A minibinder against a Desulfoluna protein phosphatase

The starting design was a 77-residue minibinder, built largely of β-strands, that lay against a protein phosphatase from Desulfoluna. Nothing was tested at the bench: all structures and all effects on binding come from a model.

Target sequence, possibly one domain of the protein: MRVEHAALTDVGCKRSRNEDAFFVSDALKLYVVSDGMGGHRAGDVASRLVVEGMQEHIHRATYRESGLGSPSPSGLSPAASCLVDAIGHANRKVWDAARSEAACDGMGATVSAVWICGGTFVSANVGDSPVYCVHGQTIEMVSVPHTLSAGSPGDEGAGHTHVLTRAVGVNEQVVADVCESQCYPGDRFVLCSDGLSNRVSEEEILDAVRRFSAGDASRFLVDLAKDRGGDDNITVVVVTVGARRGVARWLRRVFGPLLPGMKTRARRGGA

Starting binder sequence: MKRKRYILFVFRFPNRVKLRVYEYDEDKDDFKLVYSKEIPREDFDNFIDEDGIFKADGKRFKIIREYNNSYLVELLD

Folding the sequences together gives this model.
Amino acid sequence: MRVEHAALTDVGCKRSRNEDAFFVSDALKLYVVSDGMGGHRAGDVASRLVVEGMQEHIHRATYRESGLGSPSPSGLSPAASCLVDAIGHANRKVWDAARSEAACDGMGATVSAVWICGGTFVSANVGDSPVYCVHGQTIEMVSVPHTLSAGSPGDEGAGHTHVLTRAVGVNEQVVADVCESQCYPGDRFVLCSDGLSNRVSEEEILDAVRRFSAGDASRFLVDLAKDRGGDDNITVVVVTVGARRGVARWLRRVFGPLLPGMKTRARRGGA
Amino acid sequence: MKRKRYILFVFRFPNRVKLRVYEYDEDKDDFKLVYSKEIPREDFDNFIDEDGIFKADGKRFKIIREYNNSYLVELLD
């Protein structure tokens, strides 16, 4: 299936520096968002190293003649294991850089990625940059947020007070979460930093991507987050899978003999 | 007989599987979520019985056709 994307990043209304990074490639079918953290430009360095590490690993895996290798002991597909390994590679890059330069000490970043491989998708994440799958009239978060509220679980929600429990580059090793499923024609993925998701609801994201092109949806969503304060860096990547030819054509191709055309006889001009 | 057409959409996480059954809406050429279930990952292999039947949200569905990772399913009740 063909894939295409739109991507937009904005420093927001209150920050002087954009410490988000993204990588997009329709050729690799890889889409990555990273939200960097750390003082004195360290967050900028961290997020850039994340997207570089992801791209490097997936590029090698994509053009390697030996394929993706064996299934993981955890039961992950080779593609899912590969994407998780890419996050491990990115983690090592940030970890080593943080230890080699005093200005980078303590830096880290989130990562959220979608990789479309053989008609399926794999999503993997560390941190709280969400990934959504939009299928038909629904939106599903396929990332797993790695956060805690500032208070105890069960307290009144304290607005924007979320503490990351996992980040790339903070520890020598990191555990990613992963989700995999089928891609259908017309499916969209939305990857974003929390500058978007803290200001824009899932329902609003769903509505935008169903109403607009990927580019117009990206622009609309970023503008909406800015109108609602724009307190943080704002990044969004919208990925579109398959042709605009619609679901019926795909269903006929895949399930043809069992679809209504077989069971429901069209009129043939007889009365 | 007017049988609605459904697909089973499966989101696989390391520790769980999210199952979503979508009705195909002919008028909109689109999918509408109608039933859902989440189960432990280790339970997935036994989720679909010998007859190709599974339960989600108190409803029974039968797998009519599997093509690669896509499932055409029928609501039994």

The binder's first strand ran alongside a target strand, making backbone hydrogen bonds to the target's E180 and S181. Its second and third strands met the target around H135 to E140 and reached the helix carrying V247, while its fifth and sixth touched the target's F255. Each mutant was made from the running best, initially this design, and compared with it.

The F11M mutation altered a first-strand phenylalanine that lay against the target's F121, C133, E140, V142, C179 and S181. Bearing this substitution, the binder was predicted to bind much less strongly. Methionine lost F121 and C133 while keeping the rest, and the binder's F9 and Y22 also gave up some packing. A flexible chain probably could not fill this largely hydrophobic site as a broad ring did.

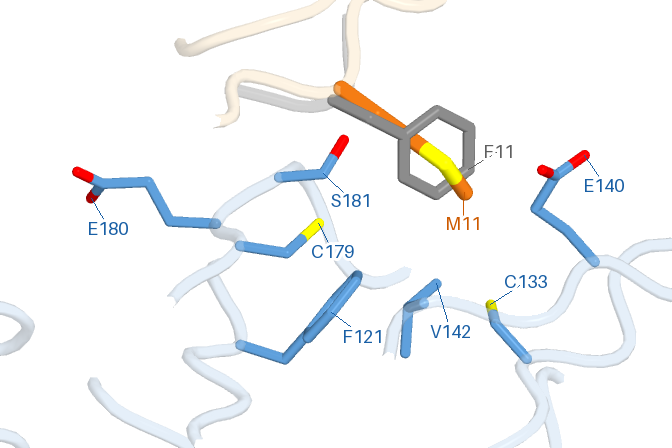
F11M among the target's F121, C133, E140, V142, C179 and S181, with the old side chain gray, the new one orange and target residues blue. The close-ups each come from a single predicted structure, whose polar contacts are dashed; some don't hold up in repeat predictions, and the text doesn't count them.

L8Y changed a first-strand leucine that had no steady contact with the target. Predicted binding under this mutation was severely impaired, and the model could not place the mutant with confidence. The contacts do not explain this. Side chains alternate faces along a strand, so L8 may have pointed into the binder's core, where tyrosine could be too bulky.

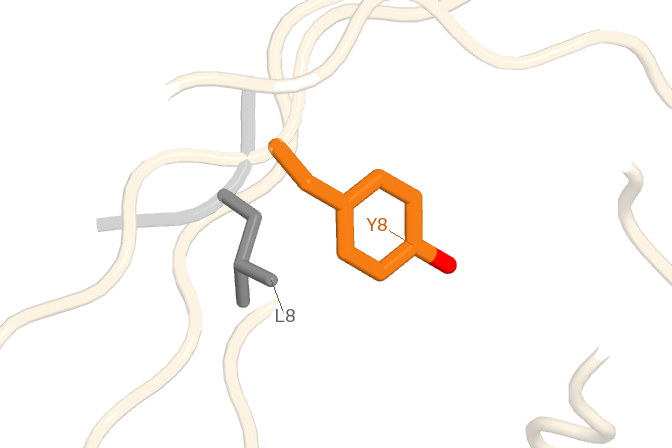
L8Y, with no target residue near enough to be drawn.

D29N removed the charge from a third-strand aspartate that touched the target's G246 and V247 and hydrogen-bonded to the backbone of V247 and A248. Predicted binding by this mutant surpassed that of the starting design, and it became the running best. Asparagine only grazed the target's R244, R245, V247 and A248, but the binder's D30 gained a salt bridge to R244 and its S70 met the target's Q182. A looser hold at the mutated position is no obvious advantage, so the benefit may have come from adjustments elsewhere.

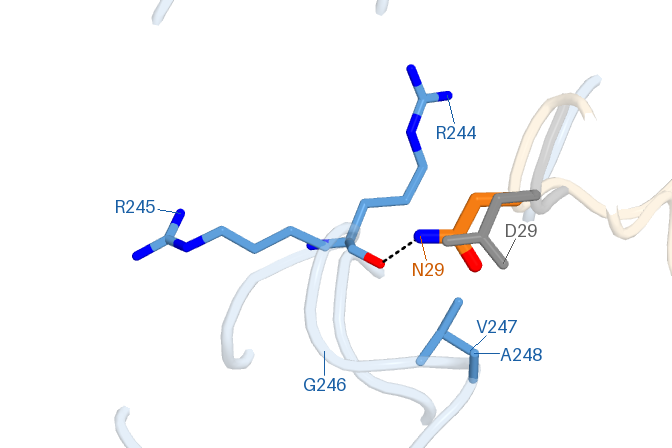
D29N beside the target's R244, R245, G246, V247 and A248.

Next door, D30K reversed the charge of the aspartate that formed salt bridges with the target's R210 and R244. This mutation greatly weakened modelled binding. No reliable arrangement of the complex emerged, but lysine would plausibly be repelled by the arginines that had attracted aspartate.

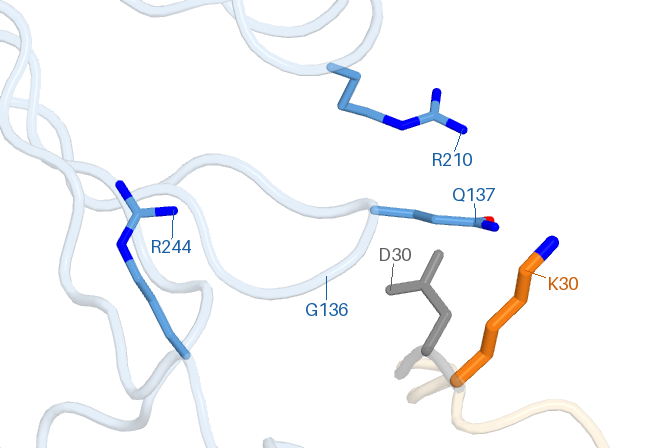
D30K near the target's G136, Q137, R210 and R244.

F13V shortened a first-strand side chain that rested on the target's V142, V144 and C179. With this substitution, the binder was expected to hold the target far less tightly. Valine retained only C179, apparently lacking the reach to cover the rest of this hydrophobic patch.

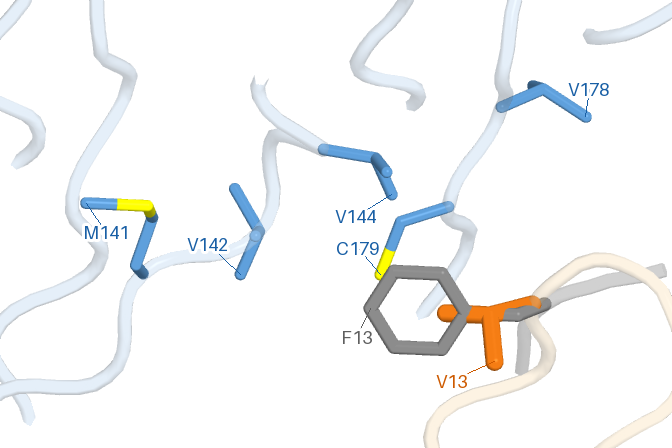
F13V with the target's M141, V142, V144, V178 and C179.

N29V replaced the asparagine that lightly brushed the target's R244, R245, V247 and A248. Computed binding was essentially preserved, and the running best kept N29. Valine sat against R244 and V247 and made a backbone hydrogen bond to R244, while the binder's D30 lost its salt bridge to that arginine. Two unlike neutral residues thus served about equally, suggesting that shedding the aspartate had mattered more than any particular new contact.

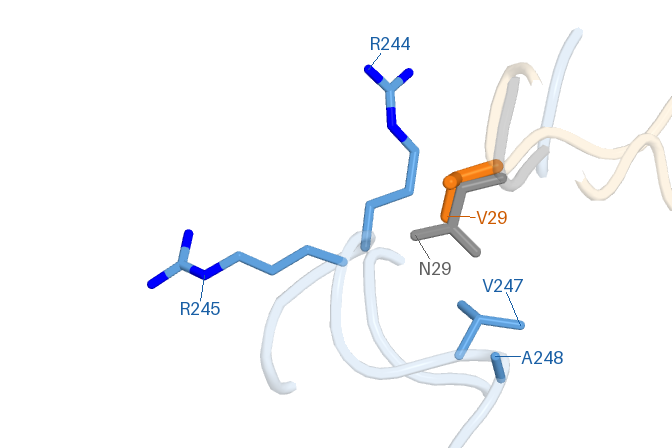
N29V alongside the target's R244, R245, V247 and A248.

D30H put histidine in place of the aspartate paired with the target's R210 and R244. In the model, binding by this mutant trailed far behind that of the running best, and its position on the target was uncertain. Histidine is mostly neutral, so repulsion alone seems insufficient to explain both results at position 30. The negative charge itself was probably needed.

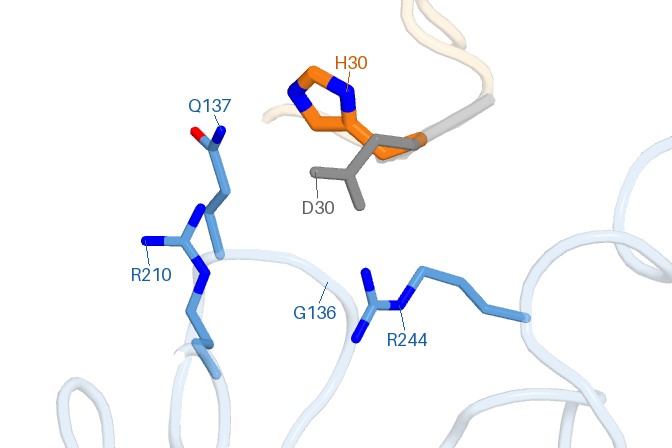
D30H near the target's G136, Q137, R210 and R244.

N69F introduced an aromatic ring at a binder loop position where asparagine touched the target's S181. The mutation strengthened predicted binding and joined D29N in the running best. Phenylalanine spread across the target's T120, E180 and S181, and the binder's R12 gained a salt bridge to E180, although its F9 and S70 each gave up a contact. The ring likely helped by burying more surface, since even polar residues offer carbon atoms to lie against.

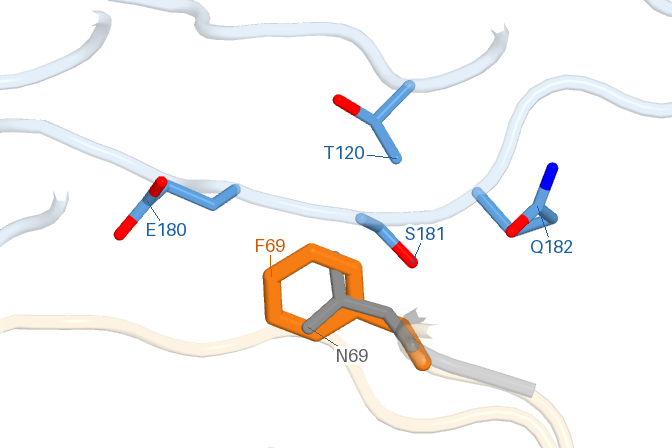
N69F with the target's T120, E180, S181 and Q182.

F31W enlarged a third-strand ring that contacted the target's H135, G136, Y184 and V247, at a position sharing a backbone hydrogen bond with Q137. Carrying tryptophan, the binder was predicted to bind with about the same strength, and F31 stayed. The new ring kept H135 and the backbone bond but traded its other partners for the target's L251 and F255. The binder's D30 lost its links to Q137 and R244 as its D25 gained a hydrogen bond to Q137. Gains and losses seemed to cancel.

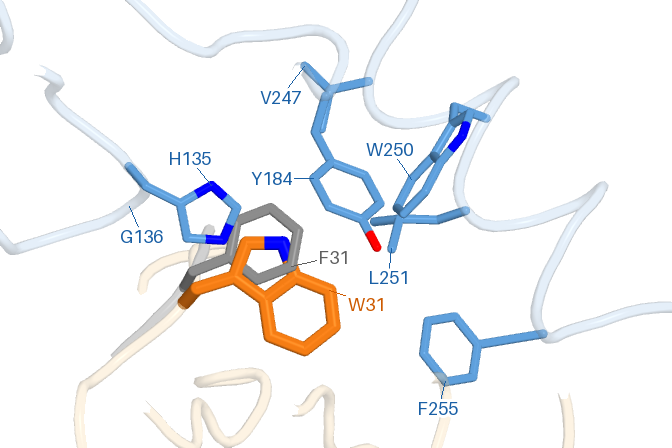
F31W amid the target's H135, G136, Y184, V247, W250, L251 and F255.

Y24F took the hydroxyl off a second-strand tyrosine lying against the target's V247 and L251. Modelled binding under this change held roughly steady, and it was not carried forward. Phenylalanine kept both contacts and added the target's A248, so the hydroxyl appeared to contribute little on this nonpolar helix surface.

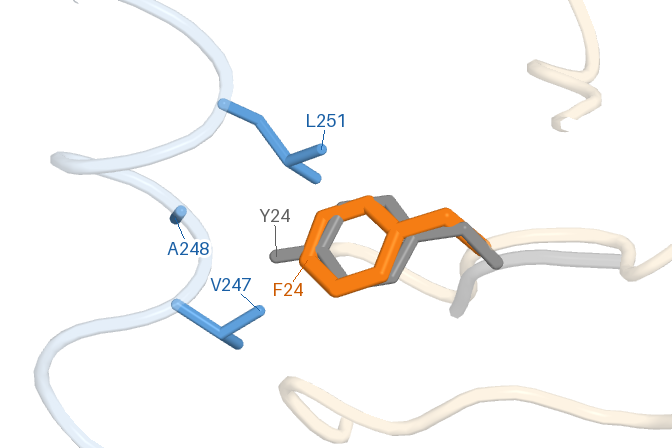
Y24F facing the target's V247, A248 and L251.

F31Y added a hydroxyl to the ring that sat among the target's H135, G136, Y184 and V247. Predicted binding by this mutant resembled that of the running best, which was retained. The binder settled differently, with tyrosine hydrogen-bonding to the target's H135 and D187, contacting W250, L251 and F255, and keeping the backbone bond to Q137. The new bonds may only have repaid the cost of burying a polar group and losing contact with Y184 and V247.

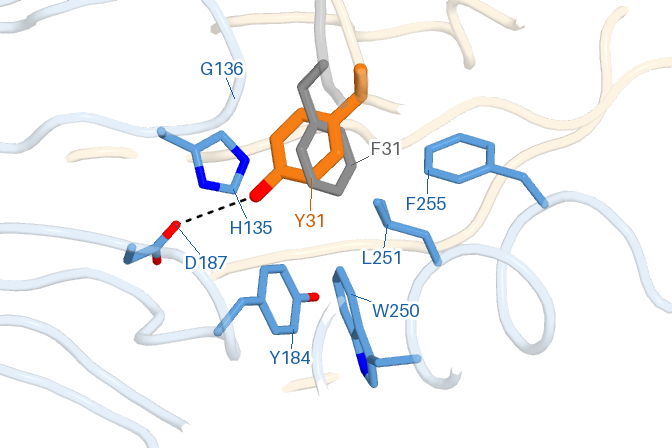
F31Y with the target's H135, G136, Y184, D187, W250, L251 and F255.

R12K exchanged one positive side chain for another at a first-strand position that held the target's E180 by both a backbone hydrogen bond and a salt bridge. The exchange left computed binding much as it was and was not adopted. Lysine kept the backbone bond without the salt bridge, suggesting that the charge pair added little.

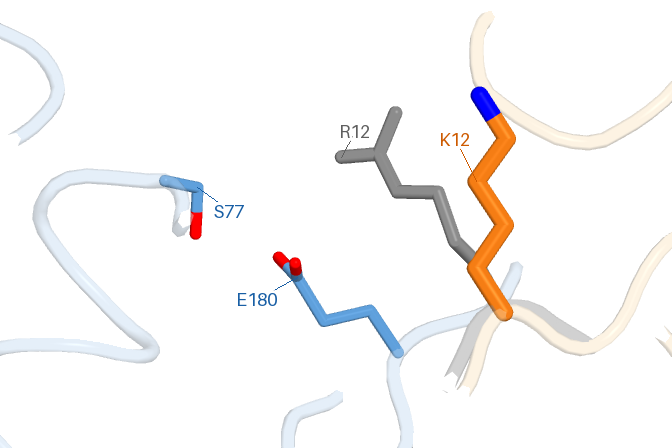
R12K near the target's S77 and E180.

L33V trimmed a third-strand leucine whose only target contact was T138. Bearing valine there, the binder was expected to bind far more weakly. The shorter side chain scarcely reached T138, the binder moved on the target, and its N29 and D30 both lost R244. One weakened contact hardly accounts for so large an effect; leucine may also have helped keep this strand in position.

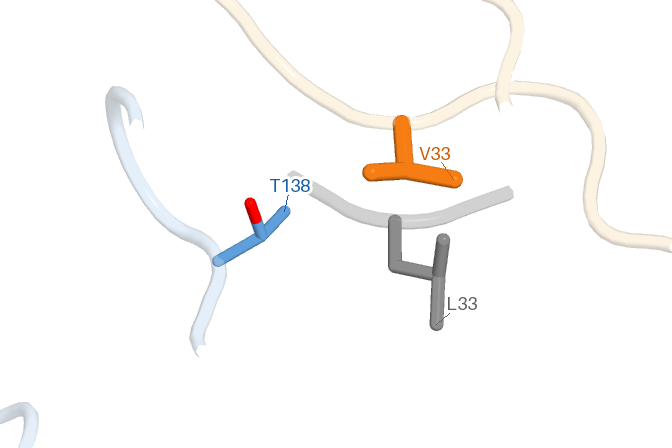
L33V beside the target's T138.

F9H placed a smaller, polar ring where a first-strand phenylalanine met the target's H135, Q182 and Y184. Predicted binding was largely preserved, and the running best was unchanged. Histidine kept H135 and Y184, lost Q182 and hydrogen-bonded to the target's S181. These fairly polar surroundings apparently suited either ring.

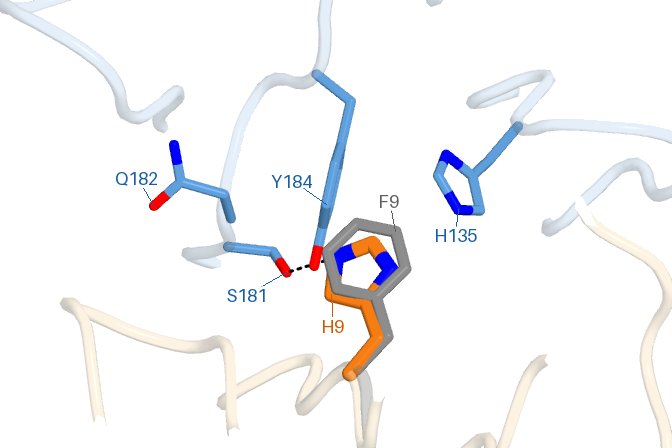
F9H among the target's H135, S181, Q182 and Y184.

F31M substituted a flexible chain for the ring contacting the target's H135, G136, Y184 and V247. Modelled binding by this mutant fell short of that of the running best, so it was set aside. Methionine kept only H135 and the backbone bond to Q137, and the binder was repositioned. Tyrosine had also moved the binder without penalty, so the likelier cause was that methionine, unlike either alternative ring, found no new partners.

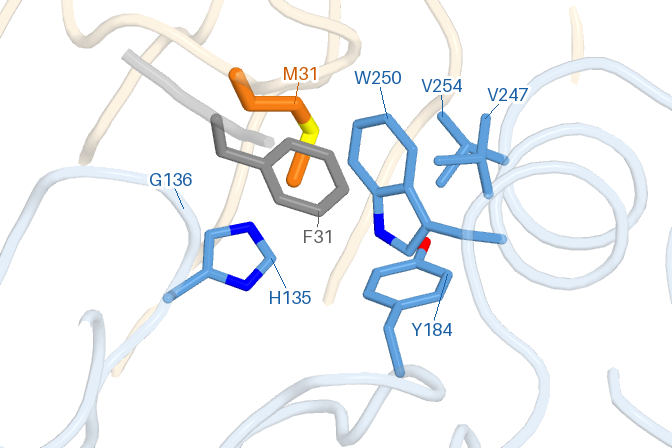
F31M with the target's H135, G136, Y184, V247, W250 and V254.

The best design overall carried D29N and N69F. It was predicted to bind far better than the starting design, with a confidently modelled interface.

Final binder sequence: MKRKRYILFVFRFPNRVKLRVYEYDEDKNDFKLVYSKEIPREDFDNFIDEDGIFKADGKRFKIIREYNFSYLVELLD

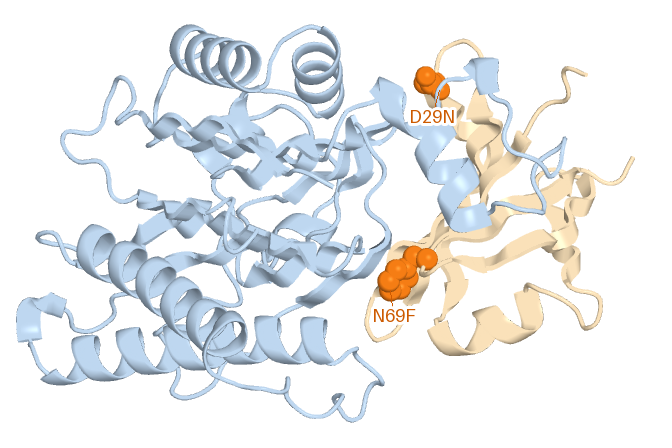
The final complex, with the target pale blue, the binder pale orange and the side chains changed from the start as orange spheres.

For this target, the predictions favored a binder strand paired with the target's E180 and S181 and carrying large hydrophobic rings: F11 toward the target's F121, C133 and V142, and F13 toward its V142, V144 and C179. They also favored aspartate at binder position 30, facing the target's R210, with a neutral residue at 29, an aromatic at 31, leucine at 33 and phenylalanine at 69. There was latitude for histidine at 9, lysine at 12, phenylalanine at 24, valine at 29 and tryptophan or tyrosine at 31, each tried singly. The binder's R65, Y67 and L72 covered the target's F255, but were never varied. On the model's evidence, the changes to avoid were removing the rings at 11, 13 or 31, losing the negative charge at 30, shortening L33, and putting a bulky residue at 8, even though that position made no steady contact with the target.